# Shaping a minibinder against a protein-tyrosine-phosphatase

The target was a protein-tyrosine-phosphatase from Actinomycetes.

Target sequence: MRYDRTQTLPYDARRDPERSGPHATAPYGDRMTTTDGPLRIALICLGNICRSPMADVVLEAKLADAGLADAVEVGSGGTGDWHVGEPMDERAARELSAHGYDPSRHRARTIRPDWFQDHDLILTMDRSNYDDVVALAPTDADRTKVRMFRSFDPDAGPTDDEVPDPWYGGPAGFEQVLRMVERTTDAIVESTAALRDERRG

Starting minibinder: EELSPEDLVDRIREIVPKFLRRRRRRSRESSDSRRRRRRRRSRRRHDRFQRDLLMRRIRQLMKYIANNLSSDERRPYLAQLAALL

In silico complex, binder last:
């Protein structure tokens, strides 16, 4: 059963206007940093049309297969905003579809500073993404939420911890991205309990 | 299917006019309230960040083209991309 992020998030926030609306007298930040709800993960690349949407779709599917769809919320975004509203890149979508995943619901988004309050963990595809996301963080505490996506990859090393941008190349690049994503998301699913415990620390 | 260098250049060239139009529309919205001035300042920081990212993307594509095409093949693409910077 697939997790429908848009239905869950907007309905919870939009169904109580006095609680979900902007509050001139009280910050929403404290309510958004709870440790009792699902672990909230954001996956970030440059454009949110290739790498991070592939990772998002695969992770959601694996969480559902593991019975963890209610324990973890997953979304994705880009540091750049020029693709906002666009579907997944057709080459990324083809690679996912060929492996039984459904790419059709993705629409590109861009990360904003309020995502640091909305998420417990922000995972970036490459070092450039990492540096740009850290630069957006409002506080030092927010910066600690940012990690390299492949830090969960058992095959990663000190000089091999990125998901390379496949946008320039051919099908081999998208195949490589999917292999890295599959391996890394397996490890994230296995780490769910530990990640929820870290949120409390 | 691999995208040709022409396809990649065309995708970048489609982005730049939309980016500029969106920024021009936002800068024309006038405000003298303190709240509107804070939002305007925040939008300018975001626009600079996005401009820097887009320029970095264009330079990355230029580097890719320079490294992967012969000098005769790459010349018109590099010229088109340089015009965007």
């Amino acid at each position: 059963m697939r997790y429908d992020r848009t239905q869950t998030l907007p309905y919870d926030a939009r169904r109580d206007p006095e609680r979900s609306g902007p509050h001139a007298t009280a910050p929403y930040g404290d309510r958004m940093t709870t440790t009792d709800g699902p672990l909230r993960i954001a996956l970030i690349c440059l454009g949110n049309i290739c790498r991070s949407p592939m990772a998002d779709v695969v992770l959601e599917a694996k969480l559902a297969d593991a019975g963890l769809a209610d324990a973890v919320e997953v979304g994705s975004g880009g540091t750049g905003d020029w693709h906002v509203g666009e579907p997944m890149d057709e080459r990324a979508a083809r690679e996912l579809s060929a492996h039984g995943y459904d790419p059709s619901r993705h629409r590109a988004r861009t990360i904003r500073p309020d995502w640091f309050q909305d998420h417990d963990l922000i995972l970036t595809m490459d070092r450039s993404n990492y540096d740009d996301v850290v630069a957006l963080a409002p506080t030092d505490a927010d910066r600690t939420k940012v990690r390299m996506f492949r830090s969960f990859d058992p095959d990663a090393g000190p000089t091999d911890d990125e998901v390379p941008d496949p946008w320039y190349g051919g099908p081999a690049g998208f195949e490589q991205v999917l292999r890295m994503v599959e391996r890394t998301t397996d490890a994230i699913v296995e780490s769910t309990a530990a990640l929820r415990d870290e949120r409390r620390g | 299917e691999e995208l040709s260098p022409e396809d990649l250049v065309d995708r970048i060239r489609e982005i730049v006019p939309k980016f500029l139009r969106r920024r021009r529309r936002r800068s024309r919205e006038s405000s003298d309230s303190r709240r509107r001035r804070r939002r305007r300042r925040s939008r300018r920081r975001h626009d600079r960040f996005q401009r820097d990212l887009l320029m970095r993307r264009i330079r990355q594509l230029m580097k890719y083209i320079a490294n992967n095409l012969s000098s005769d093949e790459r010349r018109p693409y590099l010229a088109q991309l340089a015009a965007l910077l």

All structures and effects on binding below are computed predictions of the interface, not measurements.

## 1. Q50E+Y64Q

Q50E+Y64Q gave a large predicted loss against the starting design, the first reference, and could not be placed reliably. Binder Gln50 had hydrogen-bonded to the backbone of target Thr79 and Asp81; glutamate lacks its amide donor and brings negative charge near Asp81. Binder Tyr64 also gave up a ring that had rested against target Tyr168, so either swap could be responsible.

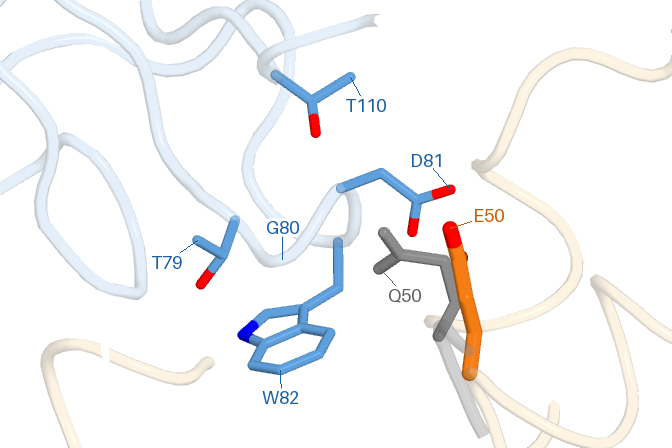
Q50E overlaid on the earlier pose near target Thr79 and Asp81, with the old side chain gray, the new orange and the target blue. These views use one predicted model apiece and draw its polar contacts as dashes; a bond that most other predictions lack is treated as absent in the text.

## 2. L8M+R11Q

L8M+R11Q was predicted to be harmless but no better, and was not kept. Binder Met8 touched target Trp167 and Tyr168 as leucine had. Binder Gln11 gave up arginine's salt bridges to target Asp89 and Glu90, but escaped the like charge of Arg91 and hydrogen-bonded to Trp167. Those bridges therefore seemed dispensable.

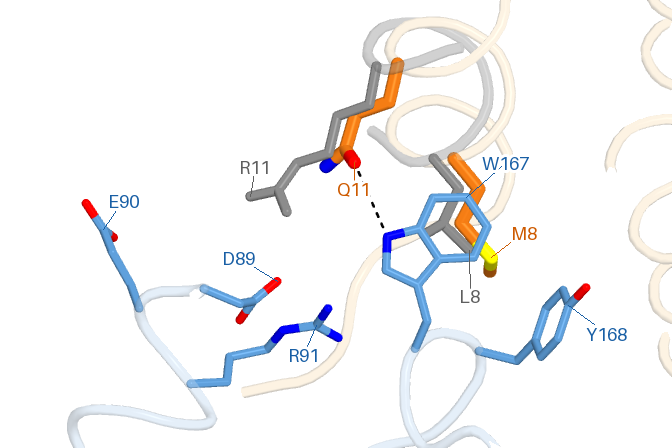
R11Q and L8M with target Asp89, Glu90, Arg91, Trp167 and Tyr168.

## 3. R11A+Q50V

R11A+Q50V was predicted to bind far more weakly, and no dependable complex emerged. Valine at binder position 50 cannot make glutamine's side-chain hydrogen bonds, while alanine at 11 offers little surface to target Trp167. Both were plausible costs.

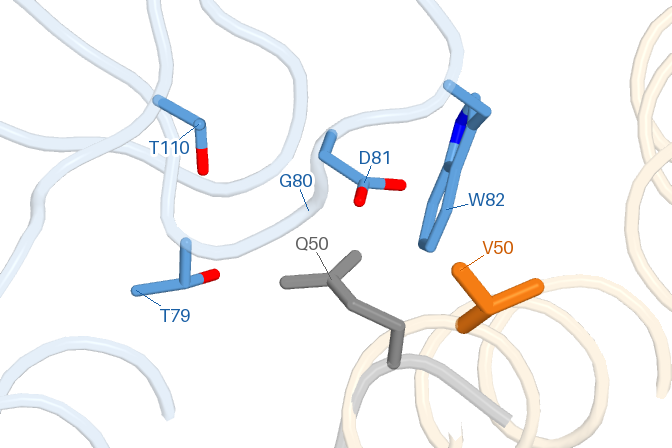
Q50V superimposed on the earlier pose beside target Thr79, Gly80 and Asp81.

## 4. R11F+L53E

A large predicted loss followed R11F+L53E, again with the binding mode uncertain. Binder Leu53 had nestled against target Leu46, Thr79 and Trp82, a largely nonpolar patch where a carboxylate would probably be poorly accommodated. The rigid ring at binder position 11 may also have contributed.

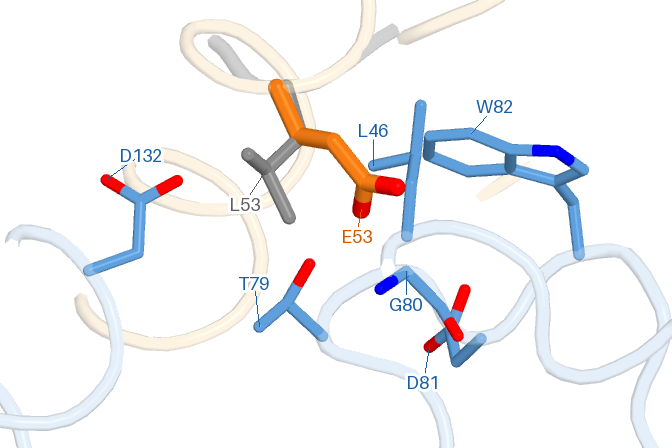
L53E overlaid on the earlier pose among target Leu46, Thr79 and Trp82.

## 5. R11K+I12M

R11K+I12M brought a predicted gain and became the reference. Binder Lys11 and Met12 both lay against target Trp167, like their predecessors. Lysine lost the salt bridges to target Asp89 and Glu90 but no longer sat close to Arg91. Relief of repulsion may have helped, although glutamine had offered the same in design 2 without a gain, so the contacts did not fully explain the result.

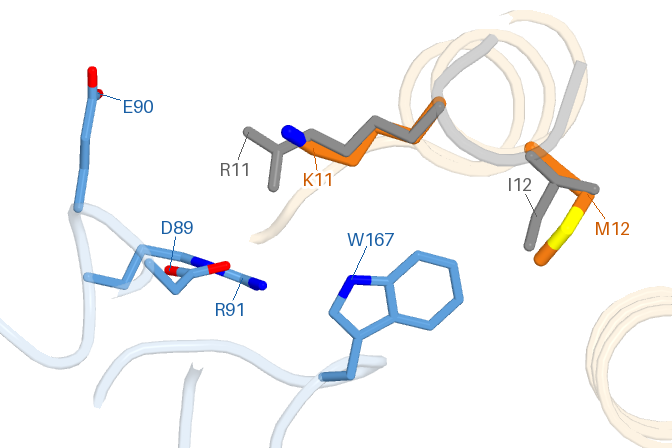
R11K and I12M near target Asp89, Glu90, Arg91 and Trp167.

## 6. R57F+L69Y

R57F+L69Y was predicted to bind more tightly and replaced the reference. On the binder's second helix, Phe57 gave up arginine's salt bridge to target Asp165, kept contact with Leu46 and Trp167, and pressed against Tyr168. An aromatic ring plausibly suited these neighbors better than a charge.

Binder Tyr69, in a loop, made no lasting target contact, though its contribution was not isolated. Elsewhere, binder Lys18 reached target Trp82 and Glu86, and Lys11 moved near target Arg91.

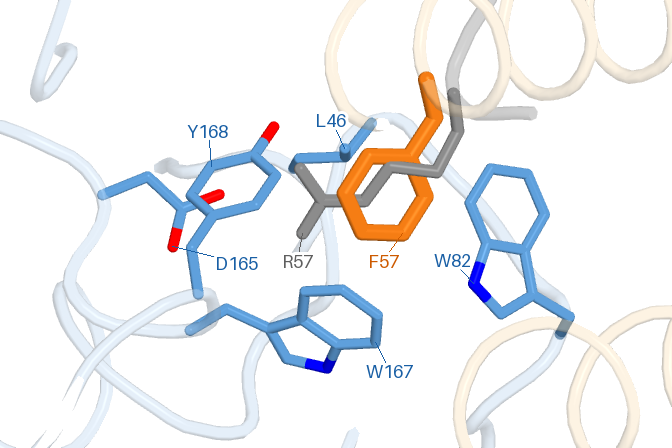
R57F surrounded by target Leu46, Trp82, Asp165, Trp167 and Tyr168.

## 7. E14Y+L61S

E14Y+L61S was predicted to be harmful and was dropped. Binder position 14 made no consistent target contact with either residue. Binder Leu61 had covered target Trp167 and Tyr168, whereas serine hydrogen-bonded to Tyr168 and lost Trp167. The new bond apparently did not repay the lost nonpolar contact.

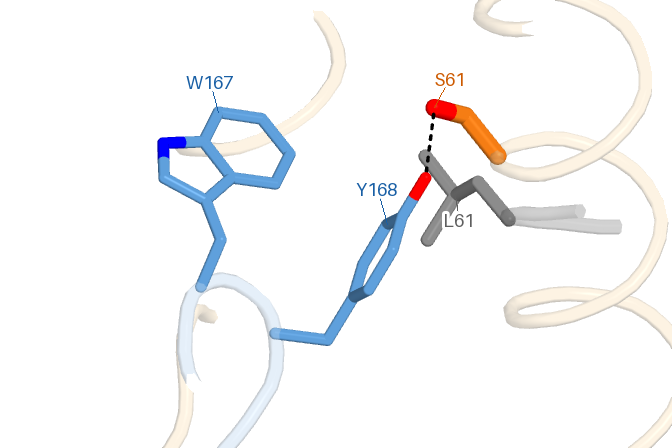
L61S beside target Trp167 and Tyr168.

## 8. R25A+L61S

R25A+L61S also produced a predicted loss. Binder loop position 25 stayed off the interface, and Ser61 again engaged target Tyr168 but not Trp167. Similar outcomes with different partner swaps pointed to Leu61 as the residue that mattered.

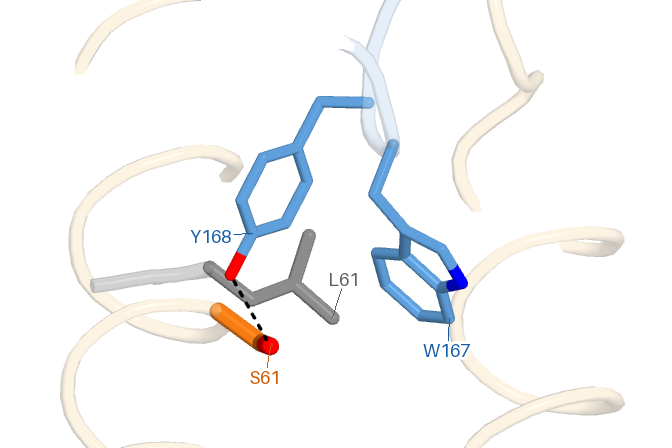
L61S in this design, with target Trp167 and Tyr168.

## 9. R23Y+R56V

With R23Y+R56V, predicted binding fell sharply and the binder found no convincing placement. Binder Arg23 had formed a salt bridge with target Asp81, while binder Arg56 had paired with Asp132 and hydrogen-bonded to Ser128. Neither replacement can form a salt bridge. Design 2 had lost the Arg23 bridge harmlessly, making Arg56 the likelier cause.

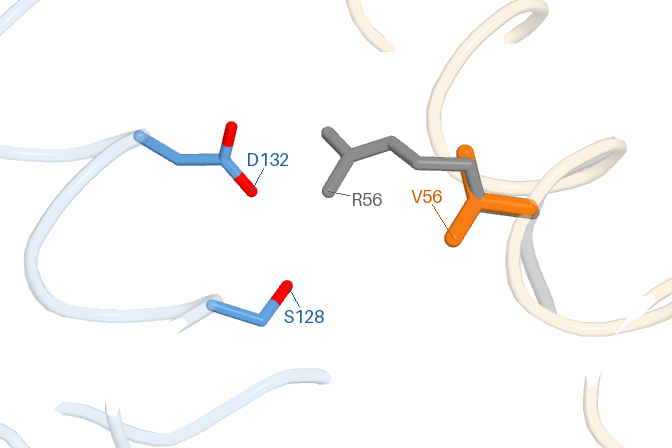
R56V superimposed on the earlier pose near target Ser128 and Asp132.

## 10. K18W+Q50S

K18W+Q50S was predicted to be very harmful, leaving no trustworthy complex. Tryptophan could not preserve binder Lys18's salt bridge to target Glu86, and serine was probably too short to reproduce binder Gln50's hydrogen bonds. Every replacement of Gln50 so far had accompanied a large predicted loss, though always alongside another swap.

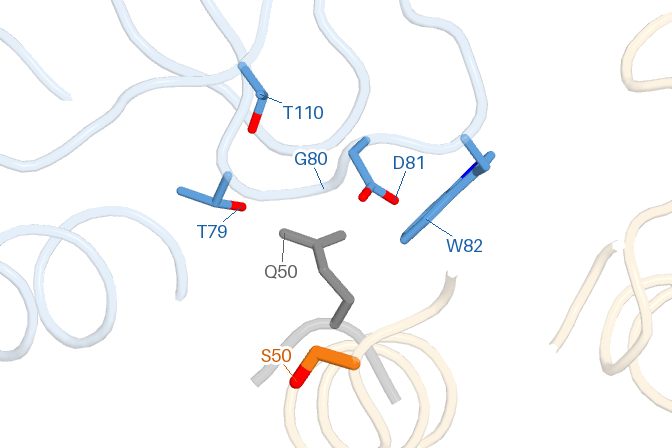
Q50S near target Thr79, Gly80 and Asp81.

## 11. L3T+M12L

The prediction for L3T+M12L was a large loss. Binder Thr3, in the N-terminal loop, added a hydrogen bond to the backbone of target Gly169, and Leu12 only grazed target Trp167, as methionine did in the reference. Binder Lys18 lost contact with target Trp82 and Glu86, and binder Arg22 lost its bridge to Asp81. The local changes did not explain so steep a drop.

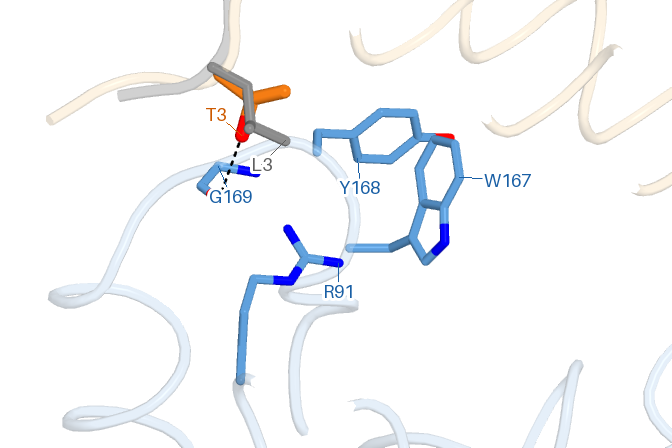
L3T near target Arg91, Trp167, Tyr168 and Gly169.

## 12. K18L+F49I

K18L+F49I left predicted binding essentially unchanged, and the reference stood. Binder Leu18 retained target Trp82 but lost Glu86, and binder Ile49 lacked phenylalanine's contacts with target Thr79 and Asp132. Both lost interactions thus appeared peripheral.

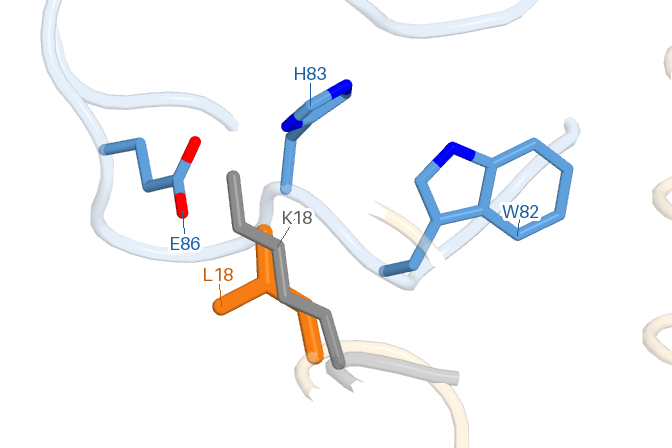
K18L beside target Trp82, His83 and Glu86.

## 13. F49V+F57L

F49V+F57L was predicted to bind much more weakly, and the binder shifted on the target. Binder Val49 was out of contact, as Ile49 had been without harm. Binder Leu57 merely brushed target Leu46, Trp82 and Tyr168 and lost Trp167. That suggested position 57 needed reach and breadth, beyond simply being hydrophobic.

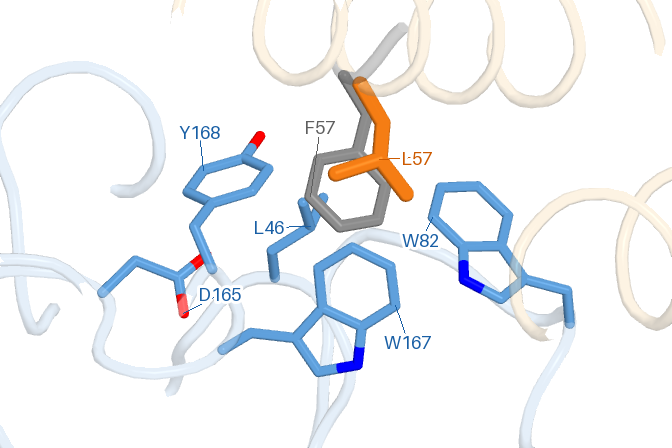
F57L among target Leu46, Trp82, Trp167 and Tyr168.

## 14. R22K+F57R

R22K+F57R came out as a predicted loss. Binder Arg57 recovered its salt bridge to target Asp165 and hydrogen-bonded to Tyr168. Binder Lys22, however, kept none of arginine's contacts with target Asp81 and Val84. The result agreed with a preference for Phe57, but either swap could account for it.

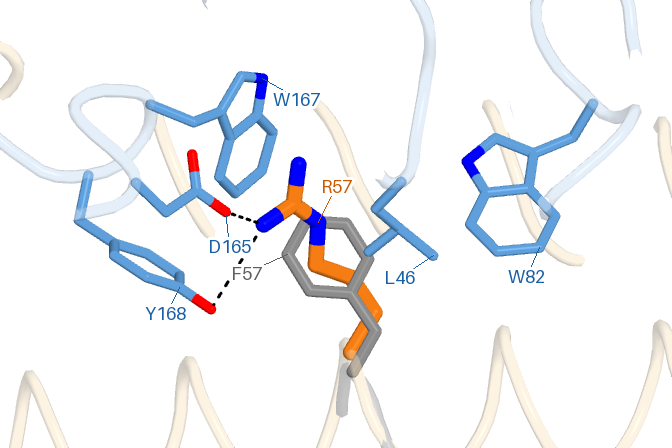
F57R with target Leu46, Asp165, Trp167 and Tyr168.

## 15. K11D+I15M

K11D+I15M caused a large predicted loss. Binder Asp11 still touched target Trp167 and removed the like-charge pairing with Arg91, but placed an acid where arginine had once reached target Asp89 and Glu90, possibly creating new repulsion. Binder Met15 kept target Trp82 while trading His83 for Trp167. The two effects could not be separated.

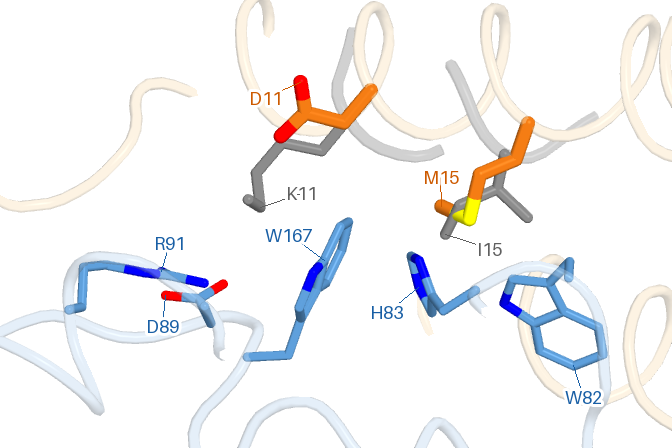
I15M and K11D near target Trp82, His83, Asp89, Arg91 and Trp167.

## What this target wants from a binder

Design 6 was the best overall, carrying R11K+I12M+R57F+L69Y, with a confident interface and a predicted gain over the start.

Final sequence: EELSPEDLVDKMREIVPKFLRRRRRRSRESSDSRRRRRRRRSRRRHDRFQRDLLMRFIRQLMKYIANNYSSDERRPYLAQLAALL

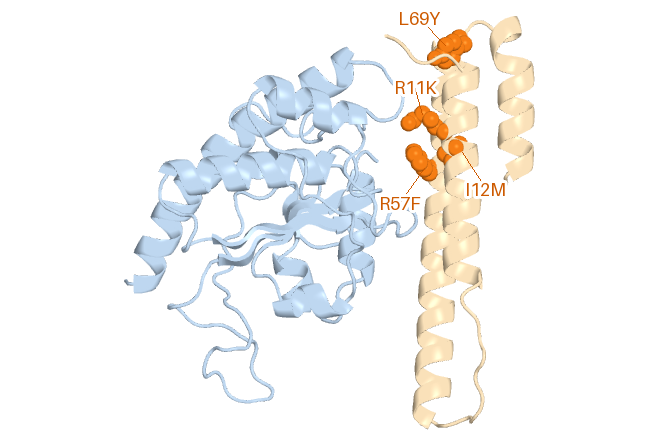
The final complex, with the target pale blue, the binder pale orange and side chains that differ from the start as orange spheres.

The predictions favor a nonpolar face on the binder's second helix: Leu53 against target Leu46 and Trp82, a broad ring at 57 against Leu46, Trp167 and Tyr168, and leucine at 61 across those last two rings. Beside it, they favor keeping binder Gln50 for the backbone of target Thr79 and Asp81, and binder Arg56 for Ser128 and Asp132. On the binder's first helix, a long, flexible polar residue at 11, best seen with lysine paired with Met12, appears to suit target Trp167, while Ile15 meets Trp82 and Arg22 meets Asp81. Binder positions 8, 18 and 49 tolerated some nonpolar alternatives.

The predictions argue against acids at binder positions 11, 50 and 53, and against shrinking 56, 57 or 61. Because every swap came with a partner, these assignments remain inferences.